The target was a GyrI-like small molecule binding domain-containing protein from Bacteroidota.

Target sequence: MEIKTHHFAQDLTVYCKKAESFPMGVKAAFQYMHSLVEFDPDRMQLGLSKILPDGGMDYWAGSQELREGEFQRHNLETLTVPAGDYQYVSVKGYMENIPSIGEAFTYLLKHVHHKEHPLGIEWYVSMEEVWCMLRLA

Starting minibinder sequence: MTLKEELLELFEEFAPYSAPAGAGYYRYVSAILNSPDREKYEELAKVIAKVMSKRSPEFKERFEEIIKKHQ

Structure prediction before any mutation:
Amino acid sequence: MEIKTHHFAQDLTVYCKKAESFPMGVKAAFQYMHSLVEFDPDRMQLGLSKILPDGGMDYWAGSQELREGEFQRHNLETLTVPAGDYQYVSVKGYMENIPSIGEAFTYLLKHVHHKEHPLGIEWYVSMEEVWCMLRLA
Amino acid sequence: MTLKEELLELFEEFAPYSAPAGAGYYRYVSAILNSPDREKYEELAKVIAKVMSKRSPEFKERFEEIIKKHQ
Repeated sequence: MEIKTHHFAQDLTVYCKKAESFPMGVKAAFQYMHSLVEFDPDRMQLGLSKILPDGGMDYWAGSQELREGEFQRHNLETLTVPAGDYQYVSVKGYMENIPSIGEAFTYLLKHVHHKEHPLGIEWYVSMEEVWCMLRLA
Repeated sequence: MTLKEELLELFEEFAPYSAPAGAGYYRYVSAILNSPDREKYEELAKVIAKVMSKRSPEFKERFEEIIKKHQ
């Protein structure tokens, strides 16, 4: 796998729906988020994850605000993707290779100089491609 | 059935079970459902079809039949 670098110049505020369970609740969380705003191909769609002490996972389906206030009336939780440097692996055809996202994060956790307990970031850049990302320490 | 209805039925039949489908596949399915204009939802449907036809010759055949039926 090839590790690449991405820089976020500003903090990204991500409007989120927490999945009721992982992985079973993730699809519904994204479907909920899609129901709230008009489709726009330029809107960032993110998966955000944290590994729990028991080995489980908290997961949030996240979306970028493109038009001021469009998410405000829905009282959504927000998470911040901090400005800074990130390393990522691009996964293409992730729906054809079910374990590929997990394998990408296993690889990143081993090779990226990340903080303890990092936020896992999945940036769905197209229907076929996801960037699996960790922040550099 | 309308073109939209047939396409949505096909897309649900072949929908991936995996969690990542929510962020990609169902993003486009939801957009098609909510699109009032044939030109717009057919364009979105072609995005799904490009991906799914690589994965399934059966999907490709079924998609092409639906499109041909509604020409």

All structures and binding effects described here were computed predictions, not experimental measurements.

## Design 1

For the G22S/R27F variant, predicted binding strength shrank greatly. In the starting binder, the Gly22 backbone hydrogen-bonded to target His34, while Arg27 lay against target His34, Phe39 and Gln45 and bonded to the backbone of Asp40 and Arg43. The variant could not be placed reliably, neither edit could be singled out, and the starting design was kept.

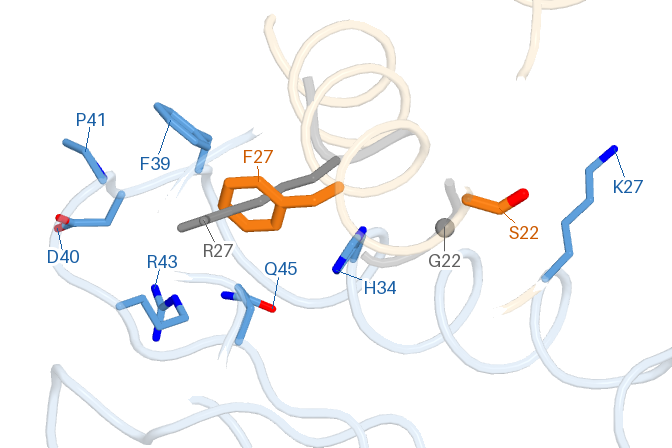
G22S and R27F near target Lys27, His34 and Phe39, with old side chains gray, new ones orange and target residues blue. Each close-up shows one of several predicted models, with close polar atoms joined by dashes; the text counts only contacts that most of the models share.

## Design 2

The computed verdict on N34Q was beneficial. Binder Asn34 had made no stable contact, whereas glutamine hydrogen-bonded to the backbone of target His34, probably because its extra methylene gave the amide enough reach. Binder Ser30 also gained contact with that histidine. The edit was carried forward.

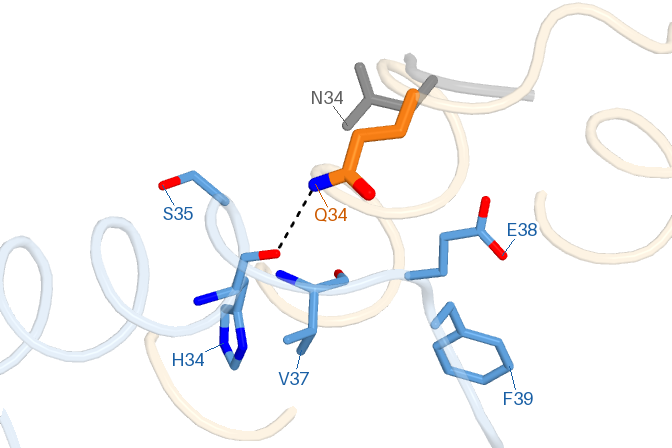
N34Q near target His34, Ser35 and Val37.

## Design 3

For binding to the target, A23V with K54N was predicted to be strongly detrimental. Binder Val23 kept alanine's contacts with target Phe30 and Tyr124 and added Gln45, but Asn54 gave up lysine's salt bridge to target Glu128. Binder Pro16 and Pro20 also lost packing, despite gains elsewhere at target Lys27. Crowding or the missing charge could have been responsible, and both edits were dropped.

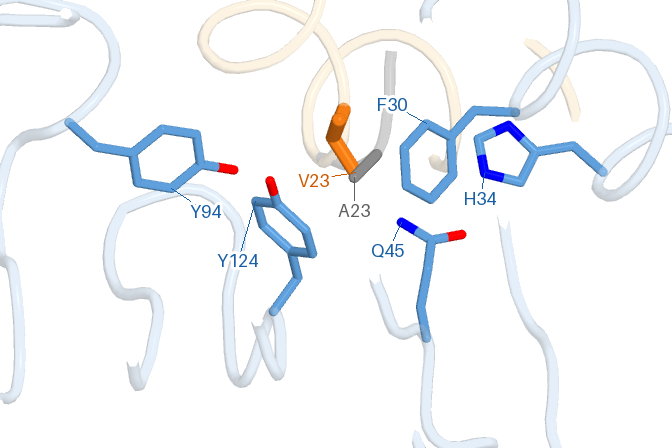
A23V near target Phe30, Gln45 and Tyr124.

## Design 4

For the A19G/R27N variant, modelled binding weakened sharply, and no dependable complex emerged. Glycine removed the binder methyl group that had touched target Val26, and asparagine was probably too short to reproduce arginine's bonds to the target backbone. Neither edit was kept.

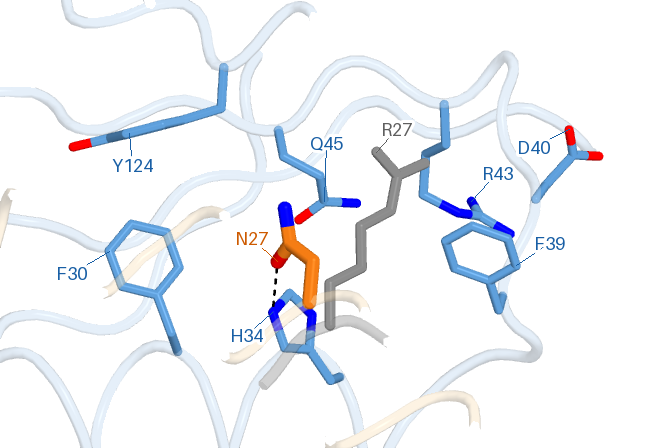
R27N near target Phe39, Asp40 and Arg43.

## Design 5

The G24Q variant was judged beneficial in the prediction. Binder Gly24, in the second helix, had only grazed target Tyr94 and Met127. Glutamine packed against target Tyr124, Ser126 and Met127 and hydrogen-bonded to the Tyr124 backbone, apparently filling vacant space while satisfying a polar group. Target His34 gained a bond to the binder's Ala23 backbone and lost contact with binder Ser30. G24Q joined N34Q in the best design so far.

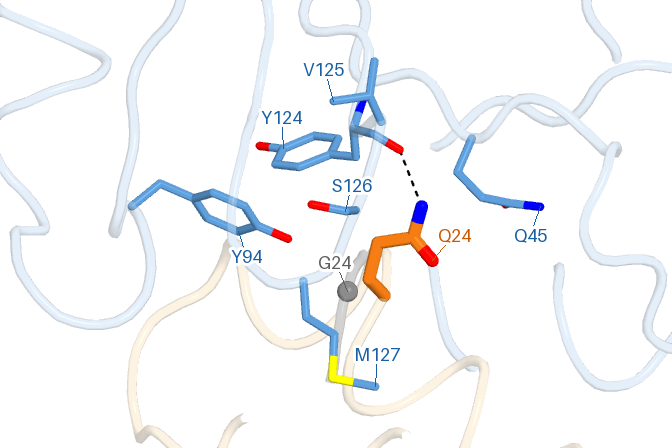
G24Q near target Tyr124, Ser126 and Met127.

## Design 6

For predicted binding, V51L was detrimental. At this site in the binder's third helix, leucine touched target Met127 and Glu128 just as valine had, so the contacts did not explain the loss. Valine was retained.

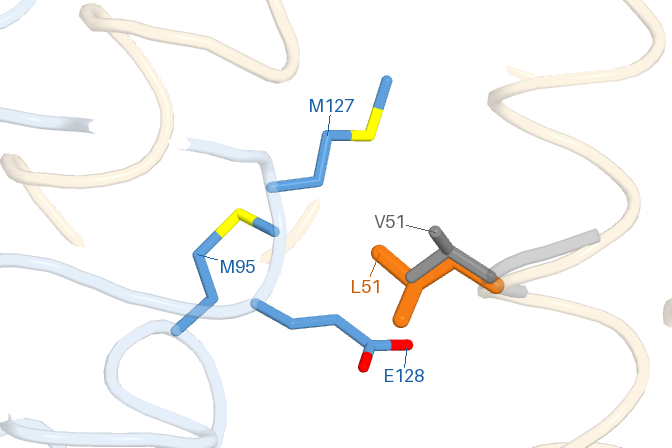
V51L near target Met127 and Glu128.

## Design 7

For the A19P/A21L variant, expected binding strength fell steeply. Binder Pro19 added target Lys27 to the existing Val26 contact, and Leu21 spread over target Tyr94, Met95, Ile98 and Ile101. However, binder Pro20 left target Tyr94, Ile101 and Tyr124 for Val26, suggesting that the start of the helix had been displaced. Both edits were discarded.

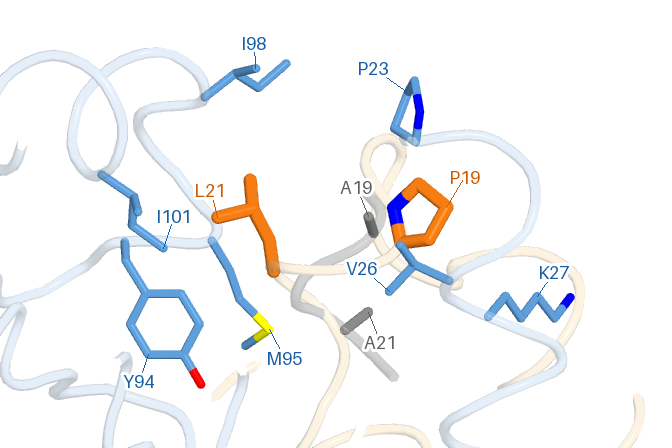
A19P and A21L near target Val26, Tyr94 and Met95.

## Design 8

The computed verdict on A21G with I48M was strongly detrimental. Binder position 21 still brushed target Met95, and position 48 still rested on target Met127, leaving the result unexplained by contacts. Glycine may have loosened the helix, but its effect was not isolated. Neither edit was kept.

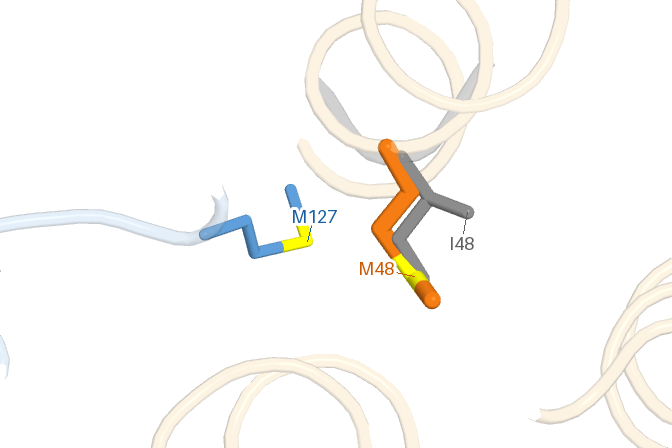
I48M near target Met127.

## Design 9

For binding to the target, R27F alone was predicted to be highly detrimental. Phenylalanine preserved packing with target His34, Phe39 and Gln45 but could not replace arginine's hydrogen bond to the Asp40 backbone. The bond from binder Gly22 to target His34 also disappeared. Packing alone thus seemed insufficient here, and arginine stayed.

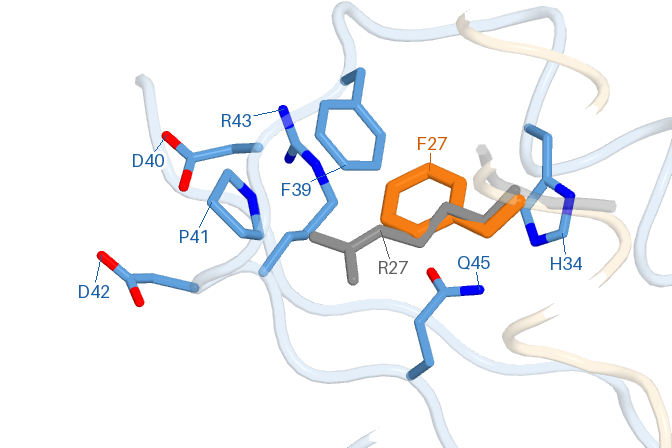
R27F near target His34, Phe39 and Asp40.

## Design 10

For the A21L variant, predicted binding strength shrank markedly. Leucine packed against target Met95, which alanine had only skimmed, so the contacts offered no clear cause. The edit was rejected, and its effect in isolation suggested that it had contributed to the loss in design 7.

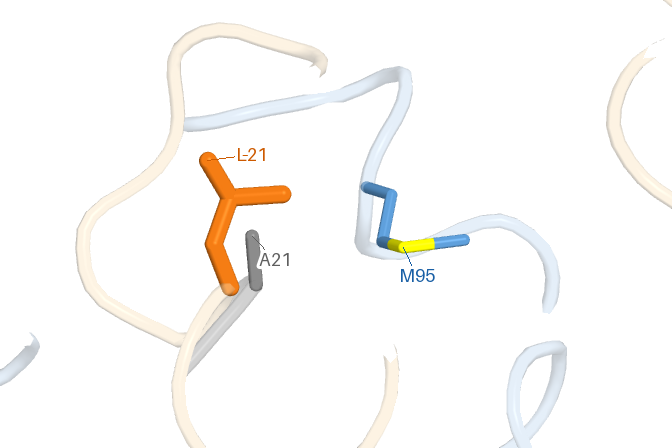
A21L near target Met95.

## Design 11

The P20A/A23L variant was judged strongly detrimental in the prediction and had no reliable binding mode. Alanine may have reduced the packing of binder Pro20 against target Tyr94, Ile101 and Tyr124, while leucine may have overfilled the space beside target Phe30 and Tyr124. Both edits were dropped.

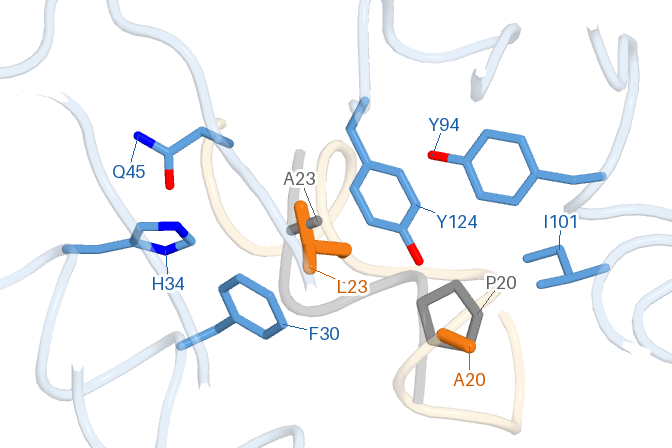
P20A and A23L near target Phe30, Tyr94 and Tyr124.

## Design 12

For modelled binding, G22S was detrimental. Serine kept the backbone hydrogen bond to target His34 and added contacts with target Lys27 and Phe30, but binder Tyr26 lost target Gln31. Even a small side chain may have disturbed the close approach of the helix, and glycine was retained.

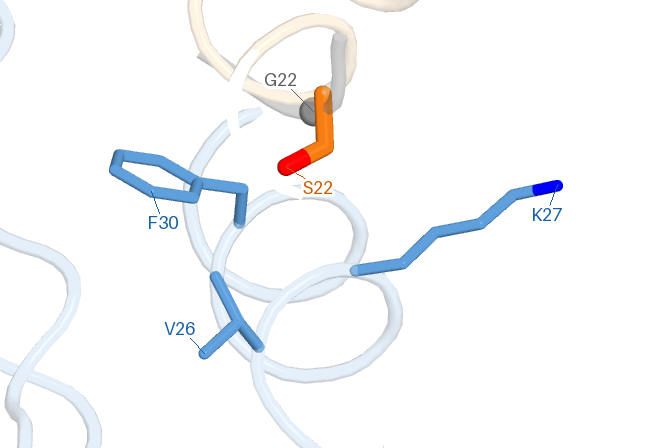
G22S near target Val26, Lys27 and Phe30.

## Design 13

For the Y25H variant, predicted binding weakened greatly, and the binder's placement became uncertain. Binder Tyr25 had made only glancing contact with target Met95 and Met127, too little to explain the loss. It may instead have supported the binder's own fold, and it was kept.

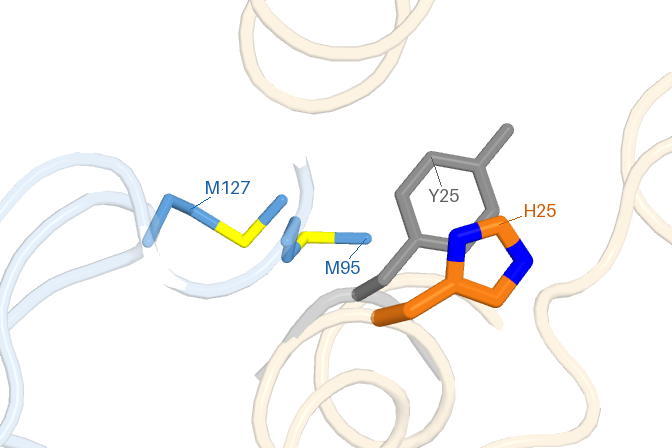
Y25H near target Met95 and Met127.

## Design 14

The computed verdict on A23W with S30N was strongly detrimental, with no trustworthy complex. Binder Ser30 had lain at the margin of target His34 and Ser35, whereas Ala23 had fitted against target Phe30 and Tyr124. Tryptophan's bulk was therefore a plausible, though unproven, cause. Neither edit was adopted.

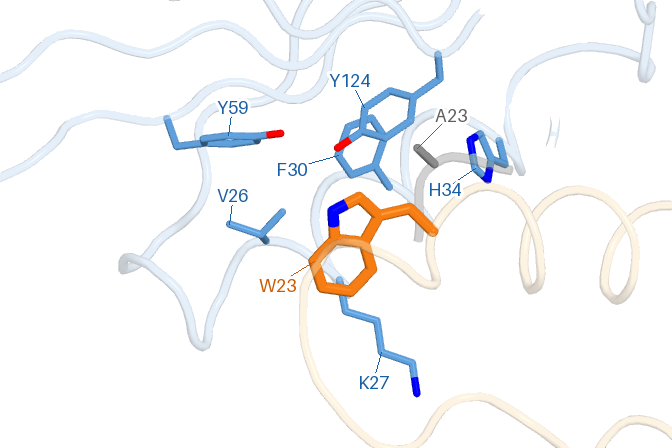
A23W near target Phe30, Tyr59 and Tyr124.

## Design 15

For binding to the target, P20F with M52L was predicted to be beneficial. Binder Phe20 kept proline's contacts with target Tyr94, Ile101 and Tyr124 and also reached Phe22 and Tyr59, consistent with fuller occupation of an aromatic pocket. Nearby binder residues gained contacts with target Pro23 and Met95, although binder Ser18 lost target Ile98. Position 52 had no stable target contact before or after, making P20F the likelier contributor, but the edits were not separated. Both entered the best design so far.

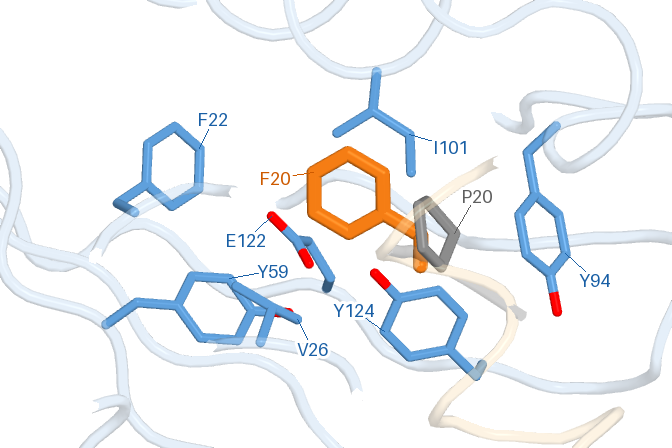
P20F near target Phe22, Tyr59, Tyr94 and Tyr124.

## Design 16

For the A23G/Y25W variant, expected binding strength dropped sharply. Binder Gly23 scarcely reached target Phe30 and Tyr124 and lacked alanine's backbone bond to target His34. Binder Trp25 met target Met95 more loosely than tyrosine now did, and binder Ile48 lost target Met127. The interface appeared to have slackened, and both edits were discarded.

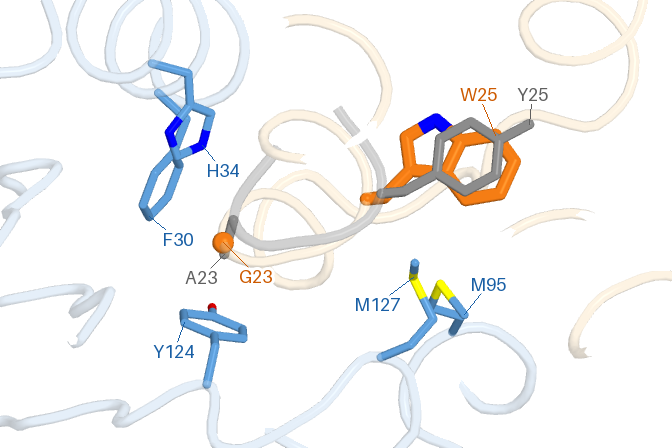
A23G and Y25W near target Phe30, Met95 and Tyr124.

## Design 17

The A21F/Y28Q variant was judged highly detrimental in the prediction and could not be positioned with confidence. Phenylalanine added bulk beside target Met95, where leucine had fared poorly, and glutamine removed the binder ring that had touched target Phe39 and Met127. Either could have mattered, and neither was kept.

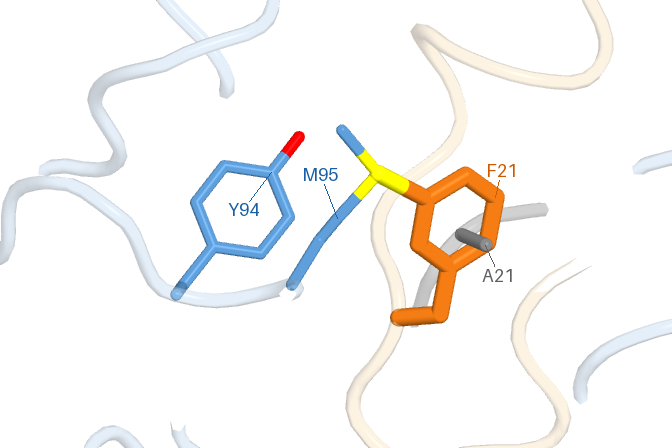
A21F near target Tyr94 and Met95.

## Design 18

For predicted binding, Q34Y with I48N was strongly detrimental. The edits replaced the binder amide that had bonded to the target His34 backbone and put a polar group where isoleucine had met hydrophobic target Met127. No reliable complex was obtained, their effects remained unresolved, and both were dropped.

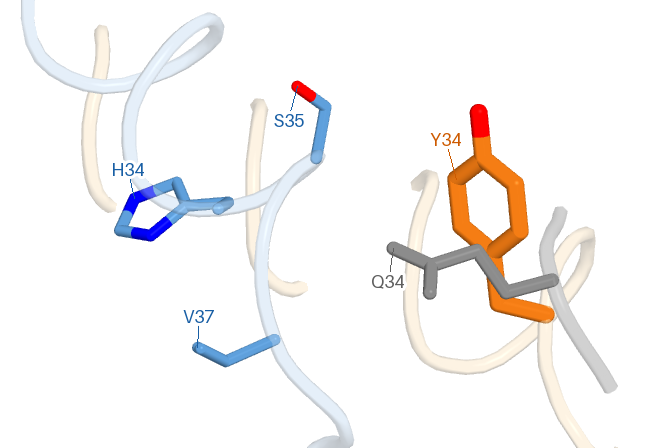
Q34Y, laid onto the earlier design's pose, near target His34, Ser35 and Val37.

## Design 19

For the A19L/Y25E variant, modelled binding strength shrank greatly, and the binding mode was uncertain. Leucine may have crowded the site of binder Ala19 against target Pro23 and Val26, while glutamate replaced an aromatic ring with a charge beside target Met95. Neither edit was retained.

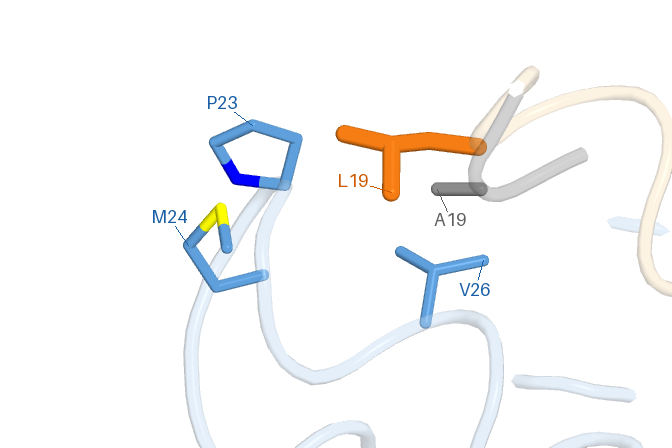
A19L near target Pro23, Met24 and Val26.

## Final design and target preferences

The best design overall was design 15, which carried P20F, G24Q, N34Q and M52L. It was predicted to bind far better than the starting design, with a confidently modelled interface.

Final sequence: MTLKEELLELFEEFAPYSAFAGAQYYRYVSAILQSPDREKYEELAKVIAKVLSKRSPEFKERFEEIIKKHQ

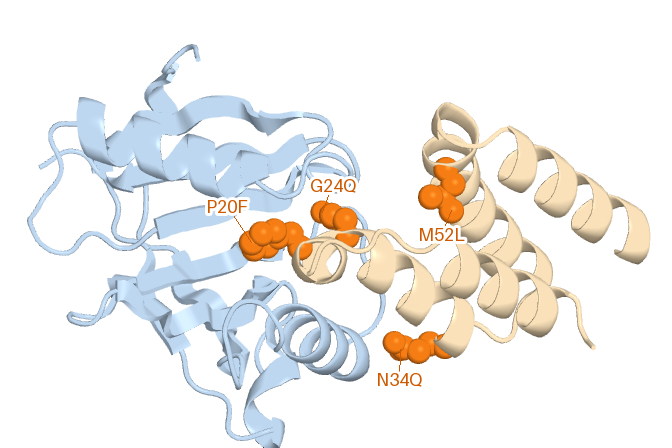
The final complex, with the target pale blue, the binder pale orange and side chains differing from the start as orange spheres.

The predictions favored an interface carried by the binder's second helix, with phenylalanine at position 20 in the target's aromatic pocket and long polar side chains reaching the target backbone. Binder Gln24 bonded to target Tyr124, binder Arg27 to target Asp40 and Arg43, and binder Gln34 to target His34.

Around these anchors, the predictions favored small binder residues (Ala19, Ala21, Gly22 and Ala23) and tyrosines at 25 and 28. From the binder's third helix, Leu44, Ile48 and Val51 provided hydrophobic cover for target Phe39 or Met127, and Lys54 paired with target Glu128. Several of these preferences rested only on paired edits or modelled contacts.

The clearest changes to avoid were added bulk at binder positions 21, 22 and 51, histidine at 25 and phenylalanine at 27. Every replacement of binder Ala23 also fared poorly, though always alongside another edit. Extra contacts alone did not ensure better predicted binding, and gains came where new interactions left the existing anchors in place.